Side-chain swaps in a nanobody designed against an orphan protein from Shewanella

The starting design is a nanobody that sits against an orphan protein from Shewanella, using all three CDR loops and part of its framework. The target sequence may be one domain of that protein. Every structure and outcome here is a model's prediction, untested by experiment.

Target: MNEQQMQLTLLARLEPGCLGPDGLSHIAAFCALAQRSVQALAPGVCQWRLEPRLDKTLPELEFSIANRQLSREQADRYLELFDLEIDSLEERFHTKIAQLINQFLARQG

Starting nanobody: EVQLVESGGGVVQPGGSLRLSCVASRIGYILEMVAWYRQTPGNQRDWLATIITGGNTVYADSVKGRFTVSRDNAKNTVYLQMNSLRPEDTALYYCRDVLANYWGQGTLVTVSS

In silico complex, binder last:
Amino acid sequence: MNEQQMQLTLLARLEPGCLGPDGLSHIAAFCALAQRSVQALAPGVCQWRLEPRLDKTLPELEFSIANRQLSREQADRYLELFDLEIDSLEERFHTKIAQLINQFLARQG
Amino acid sequence: EVQLVESGGGVVQPGGSLRLSCVASRIGYILEMVAWYRQTPGNQRDWLATIITGGNTVYADSVKGRFTVSRDNAKNTVYLQMNSLRPEDTALYYCRDVLANYWGQGTLVTVSS
Repeated sequence: MNEQQMQLTLLARLEPGCLGPDGLSHIAAFCALAQRSVQALAPGVCQWRLEPRLDKTLPELEFSIANRQLSREQADRYLELFDLEIDSLEERFHTKIAQLINQFLARQG
Repeated sequence: EVQLVESGGGVVQPGGSLRLSCVASRIGYILEMVAWYRQTPGNQRDWLATIITGGNTVYADSVKGRFTVSRDNAKNTVYLQMNSLRPEDTALYYCRDVLANYWGQGTLVTVSS
């Protein structure tokens, strides 16, 4: 059977300022570590990519499947197949990211 | 507006096989992401399987191993191969263009002993 798991890729961009005044020097490493942590959100269905948001004209979230870019509504329709909703998933993502940011800031103190 | 058209439904004995087809009503319309669903009276539609143009697939746990979704890009047709059919598989079967949110009208599959 020629079967391959298909995942929704969520590319999230994080503002360096979320890490404080020196955020720019830390944001790339933070994204790499946070990316590993957030893979637990909807495993098998979603694949998370995190990168610094260095160009504010770029959206904070982008969606794709097999290199085809999807709108937020199209991504939500795909997630519906797995009883997931994009708003709920994004809320869980931001909660996890906020926790990781707080841990980072506590170390800088 | 595009309509999807399912075909291949019918009556089959338990343990039997059927192959359903899904095409678009408009010539030239490309089926990019097609999902199969089924519905029994009084229930919501249940998702079964999805396939995209590149051939990647995903299946609901309830049908994995028994149902196979495939496509013939030259004919712009998506298929659902159903094997080892059970009376519980009796339902109206739909295809859906997930990204555009177009539905077919359904094809009836009856599995009777």

Numbering is sequential along each chain, not by an antibody scheme. The nanobody's CDR2 gathers Thr50, Ile52, Asn56 and Val58 around the target's Met6, while Tyr59 rests on the target's Glu3. Val58 and framework Trp47 both reach the target's Phe82, and Trp47 also covers its Leu81. In CDR1, Met33 meets the target's Tyr78, and Glu32 forms a salt bridge with the target's Arg68. CDR3 lies along a target helix, where the nanobody's Arg96 pairs with Glu80 and its Val98, Leu99 and Asn101 surround Arg77.

Each round alters the parent sequence, the best nanobody so far, and is judged against it.

Round 1 combines Thr57→Ser with Leu99→Asn, and the result is a large predicted loss. In the parent, Thr57 only brushes the target's N-terminal end, whereas Leu99 lies against the target's Arg68, Leu70 and Gln74 and hydrogen-bonds to Arg77 through its backbone. The variant cannot be placed reliably. A polar amide may be a poor substitute for that nonpolar side chain, but the two swaps cannot be separated.

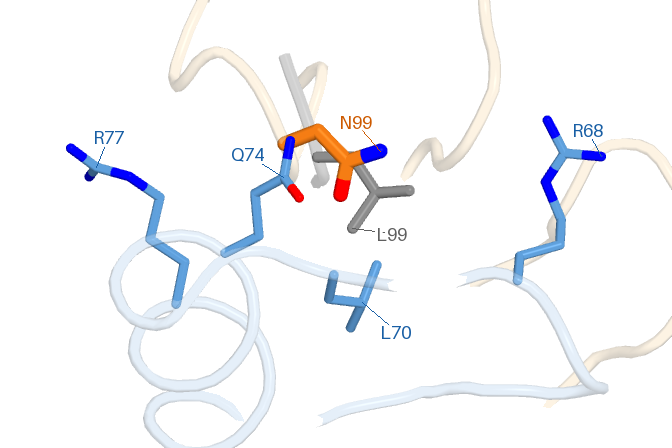
Leu99→Asn beside the target's Arg68, Leu70, Gln74 and Arg77, with the old side chain gray, the new one orange and target residues blue. In every panel, a dashed line is a polar contact in that particular model; some don't hold up in repeat predictions, and the text doesn't count them.

In round 2, Thr57→Ile with Asn101→Phe ranks far lower. Asn101 of CDR3 had rested against the target's Arg77. Both swaps replace a small polar group with a larger hydrophobic one, and the model finds no dependable arrangement for the complex, leaving no new contacts to explain the drop.

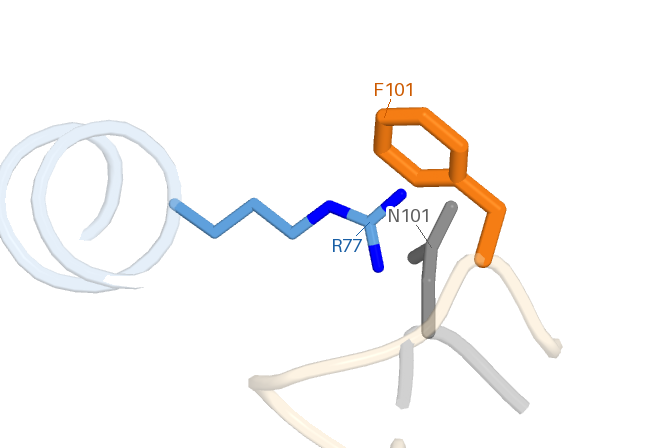
Asn101→Phe near the target's Arg77.

Round 3 tries Thr57→Gly and Tyr59→Asn, and the predicted effect is negative. The pair removes the ring that leaned on the target's Glu3 and gives CDR2 a flexible glycine. Either change could unsettle the loop, though the variant's position is too uncertain to tell.

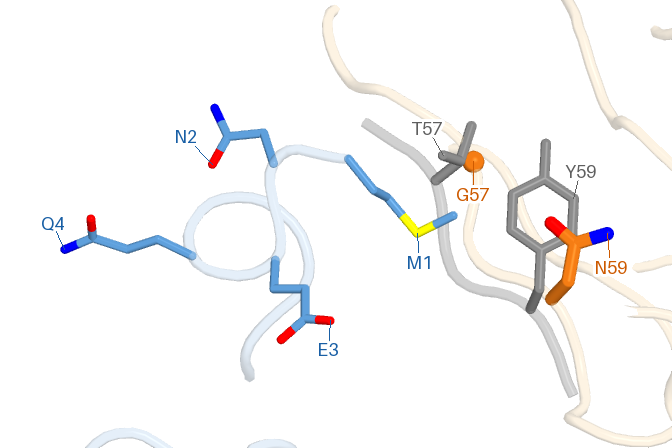
Thr57→Gly and Tyr59→Asn alongside the target's Met1, Asn2, Glu3 and Gln4.

Leu99→Ile, alone in round 4, ranks lower. Isoleucine matches leucine in size but branches next to the backbone. In this parent, that shape may fit less well among the target's Arg68, Leu70 and Gln74, or disturb the backbone bond to Arg77. No reliable placement is available to check either idea.

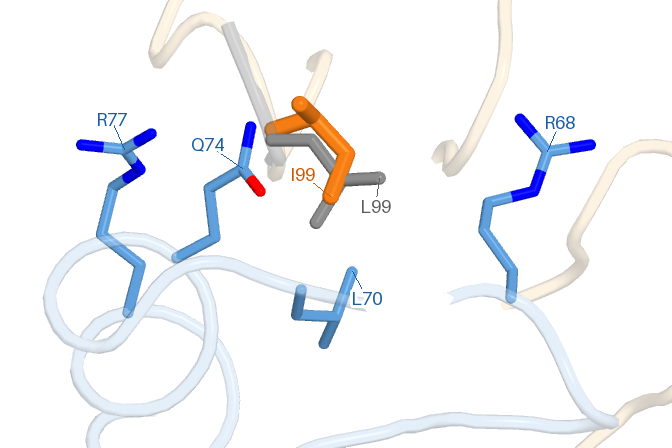
Leu99→Ile with the target's Arg68, Leu70, Gln74 and Arg77.

Round 5 tests Thr57→Ile by itself and gives a predicted loss, again with an uncertain placement. The threonine's faint contacts with target residues Glu3 to Met6 hardly explain this, so its role may lie in shaping CDR2. The loss is smaller than in round 2, suggesting that Phe101 carried a cost of its own there.

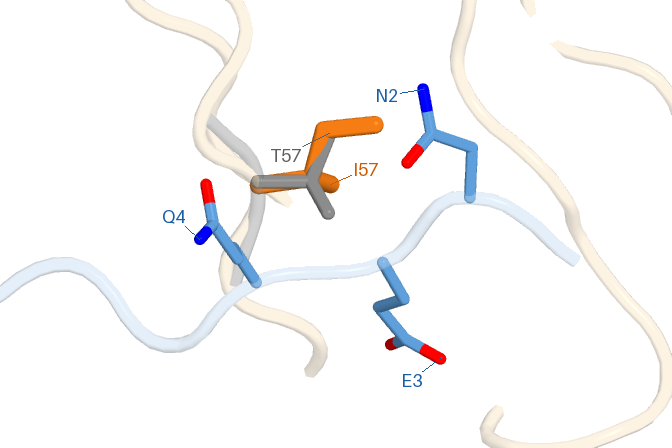
Thr57→Ile, laid onto the earlier design's pose, near the target's Asn2, Glu3 and Gln4.

With Val98→Leu, round 6 produces a large predicted gain. Valine simply lay against the target's Arg77. The longer leucine reaches the target's Leu81, and its backbone hydrogen-bonds to Arg77. Next door, the nanobody's Leu99 gains a backbone bond to the target's Gln74. Leu99 lets go of the target's Leu70, and Met33 of the target's Tyr78, but the closer hold on the helix appears to outweigh this. The variant becomes the parent sequence.

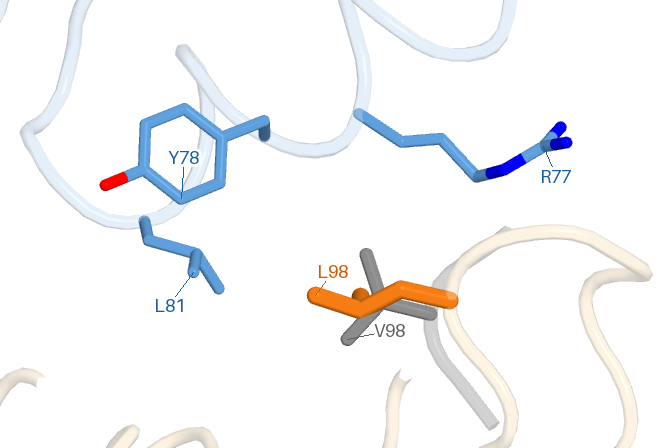
Val98→Leu among the target's Arg77, Tyr78 and Leu81.

Round 7 pairs Thr50→Ser with Thr57→Gly and ranks far lower. Thr50 now only grazes the target's Met6 and Leu81, and serine keeps just the Leu81 contact. Gly57 has no lasting contact with the target, and the nanobody's Asn56 slips off the target's Met6. Trimming both threonines seems to loosen CDR2, though neither swap can be blamed alone.

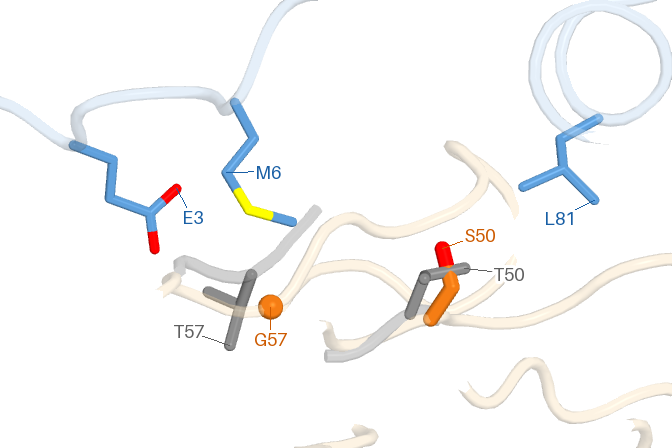
Thr50→Ser and Thr57→Gly with the target's Glu3, Met6 and Leu81.

The predicted effect of Val58→Tyr in round 8 is strongly negative. Valine fits against the target's Met6 and Phe82, two nonpolar side chains. Tyrosine brings a bulky ring and a hydroxyl to that spot, and the complex no longer settles into a trustworthy arrangement. Crowding is a plausible cause.

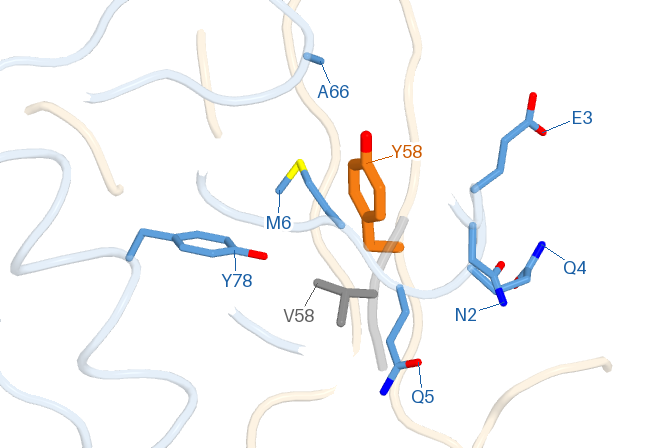
Val58→Tyr with target residues Asn2 to Met6, Ala66 and Tyr78.

Round 9, Val58→Phe, also brings a large predicted loss. Phenylalanine still touches the target's Met6 and Phe82, but the nanobody's Trp47 loses its contact with Phe82. Since both aromatic swaps fare badly, size is a likelier problem than the hydroxyl. A compact residue apparently leaves room for Trp47 to share this patch.

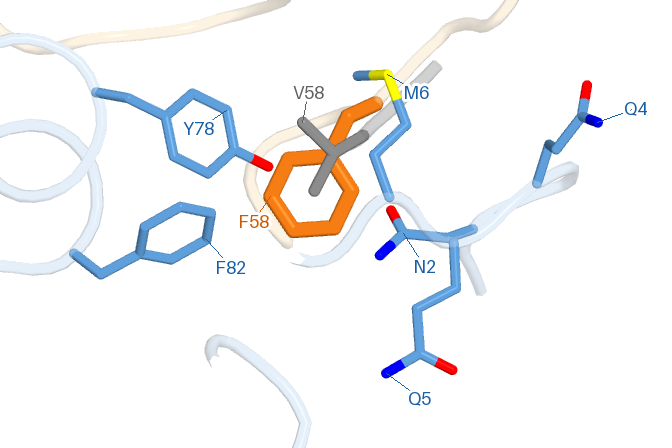
Val58→Phe near the target's Gln5, Met6, Tyr78 and Phe82.

Ile51→Leu leaves the ranking essentially unchanged in round 10. Isoleucine hardly meets the target's Met6, and leucine makes no persistent contact. Nearby, the nanobody's Thr50 settles onto the target's Leu81, its Ile52 picks up the target's Ile65 and Tyr78, and its Asn56 leaves the target's Met6. These shifts seem to balance, and the parent stays.

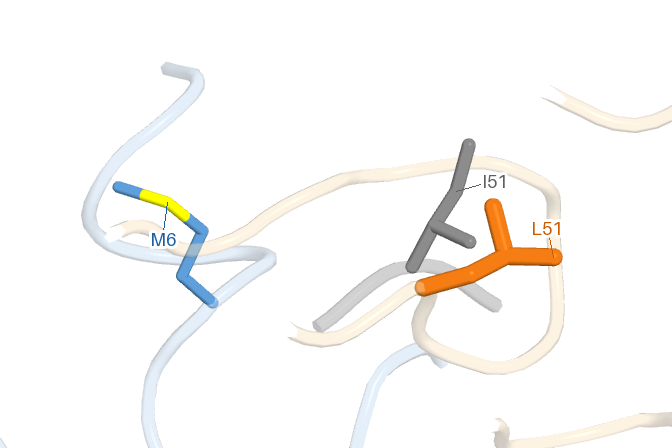
Ile51→Leu near the target's Met6.

In round 11, Leu99→Phe is about neutral and is not kept. The parent's leucine touches the target's Gln74 and makes backbone hydrogen bonds to both Gln74 and Arg77. The ring extends to the target's Arg68 and Leu70, but the bond to Gln74 disappears. Wider side-chain contact may merely compensate for the missing bond.

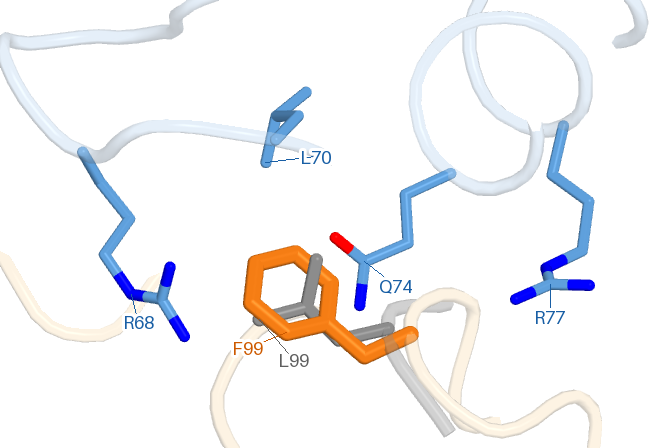
Leu99→Phe among the target's Arg68, Leu70, Gln74 and Arg77.

Leu98→Met, in round 12, ranks level with the parent. Methionine preserves the backbone bond to the target's Arg77 and the contact with Leu81, and also lies against Arg77. The nanobody's Met33, Ile52 and Arg96 gain contacts with the target's Tyr78, Ile65 and Arg77, respectively, to no net benefit. Reaching farther than valine may be what counts at position 98. Leucine is retained.

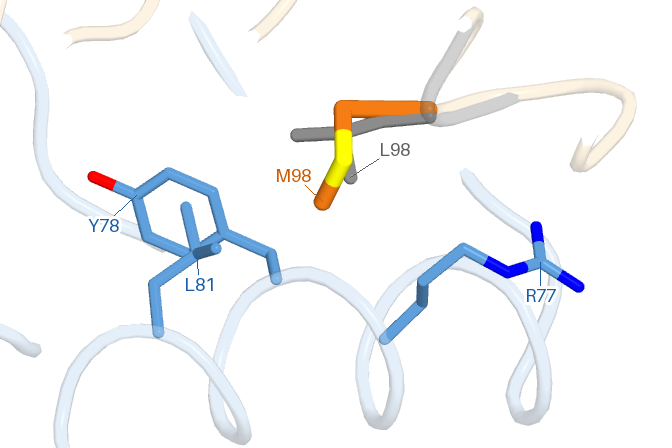
Leu98→Met beside the target's Arg77, Tyr78 and Leu81.

Round 13 makes Leu99→Met and Asn101→Gln, for a predicted loss. Met99 keeps both backbone bonds and adds a contact with the target's Leu70, while Gln101 rests on the target's Arg77 as asparagine did. The contacts do not account for the result. Two longer, more flexible side chains may be costlier to hold in place.

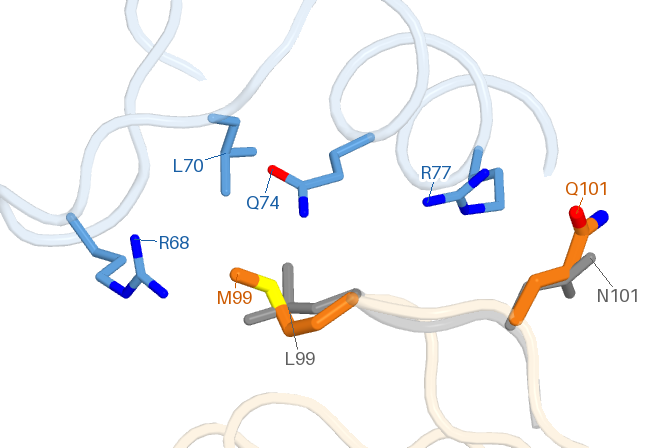
Leu99→Met and Asn101→Gln with the target's Arg68, Leu70, Gln74 and Arg77.

Leu99→Ile together with Ala100→Gln ranks higher in round 14, and both pass into the parent sequence. Ile99 keeps the backbone bonds to the target's Gln74 and Arg77 but no longer lies closely against Gln74. Gln100, like alanine, only skims the target's Arg77, so the contacts offer no clear reason for the gain. Isoleucine was unfavorable in round 4, but it now has Leu98 and Gln100 as neighbors. Either could alter its effect, or glutamine could supply the benefit itself.

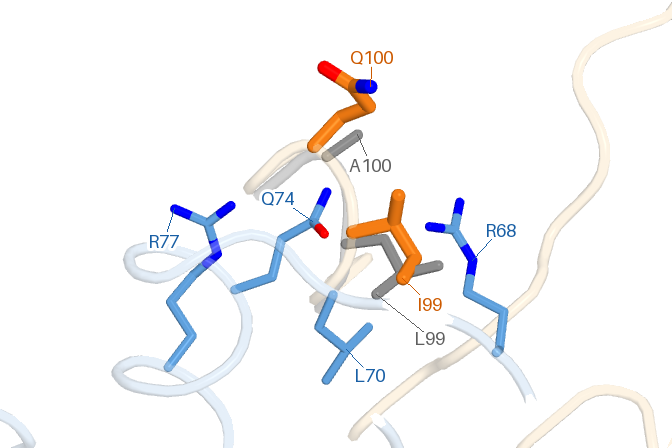
Leu99→Ile and Ala100→Gln with the target's Arg68, Leu70, Gln74 and Arg77.

Round 15 introduces Asn56→Gly, and the predicted effect is positive. Asparagine pressed against the target's Met6, whereas glycine only brushes Gln5 and Met6. The nanobody's Met33 also gains a contact with Ile65, on a target strand. Removing a polar amide from a nonpolar neighbor, or freeing the CDR2 backbone to turn, may improve the fit. Gly56 is carried forward.

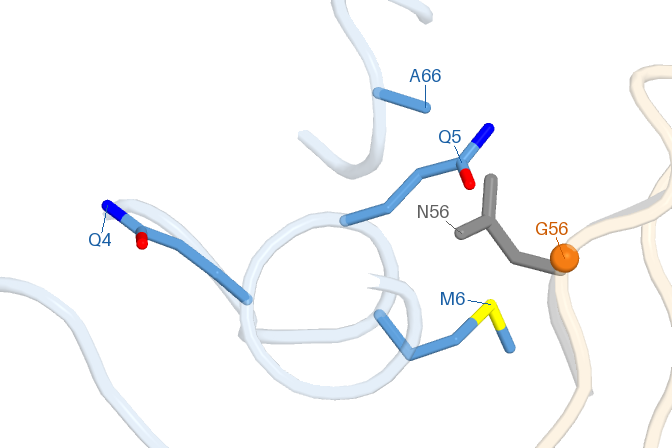
Asn56→Gly near the target's Gln4, Gln5, Met6 and Ala66.

Ile52→Ala ranks lower in round 16. Isoleucine sits firmly against the target's Met6, which alanine's lone methyl scarcely reaches. The lost hydrophobic contact is the likely cause. Shrinking a residue beside that methionine can therefore help or hurt, apparently depending on whether a polar or nonpolar group is removed.

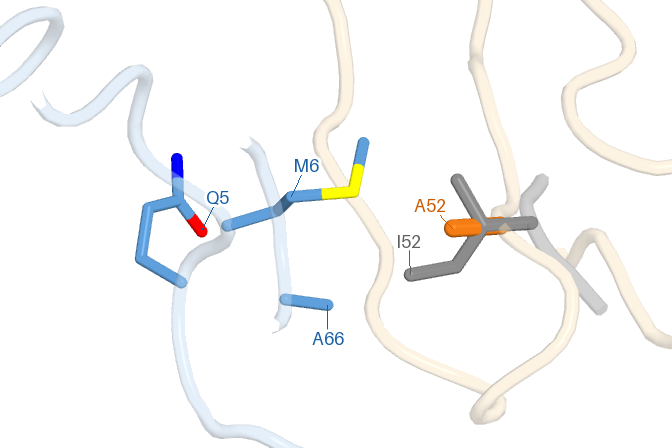
Ile52→Ala beside the target's Gln5, Met6 and Ala66.

Round 17 tries Thr50→Lys, and a large predicted loss follows. Threonine makes only light contact with the target's Met6 and Leu81, and the lysine variant has no well-defined position on the target. A long, charged side chain probably cannot be accommodated between such nonpolar groups.

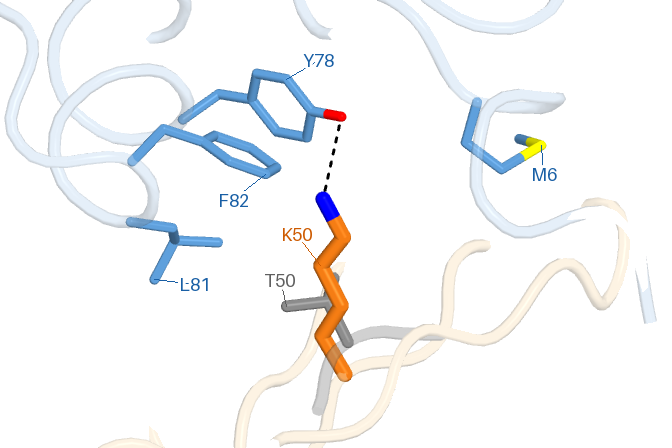
Thr50→Lys among the target's Met6, Tyr78, Leu81 and Phe82.

The best design overall is the one from round 15, carrying Asn56→Gly, Val98→Leu, Leu99→Ile and Ala100→Gln. It ranks far higher than the start, and its interface is modelled with confidence.

Final nanobody: EVQLVESGGGVVQPGGSLRLSCVASRIGYILEMVAWYRQTPGNQRDWLATIITGGGTVYADSVKGRFTVSRDNAKNTVYLQMNSLRPEDTALYYCRDLIQNYWGQGTLVTVSS

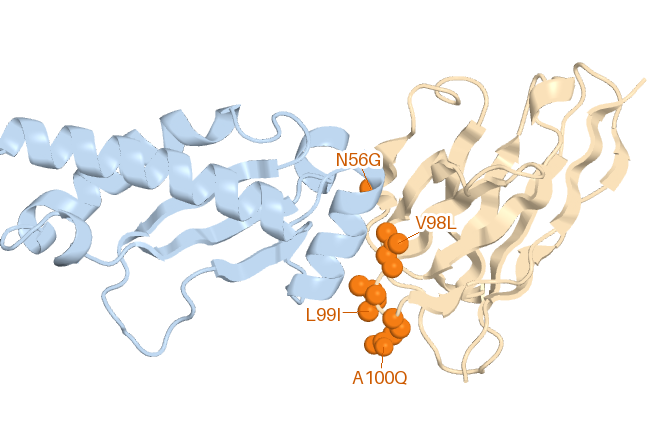
The whole final complex, with the target pale blue, the nanobody pale orange and the side chains that differ from the start as orange spheres.

On the target helix bearing Gln74 and Arg77, the predictions favor a CDR3 that lies close enough to make backbone hydrogen bonds. Nanobody position 98 does best with leucine or methionine. Position 99 can hold leucine, phenylalanine or isoleucine, though isoleucine is favored only alongside Leu98 and Gln100. The nanobody's Asn101 is best left against the target's Arg77. Two salt bridges, from the nanobody's Glu32 and Arg96 to the target's Arg68 and Glu80, are present at both start and finish, although Arg96 ends up near the like charge of the target's Arg77. Neither bridge was tested by a swap.

On the nonpolar patch formed by the target's Met6, Leu81 and Phe82, the predictions favor hydrophobic side chains of matched size: the nanobody's Trp47, Ile52 and compact Val58, with glycine at 56 and Met33 reaching the target's nearby Ile65. They argue against an aromatic ring at nanobody position 58, lysine at 50 and alanine at 52. They also favor keeping the nanobody's Thr57, since every variant that replaces it ranks lower, despite how little it touches the target.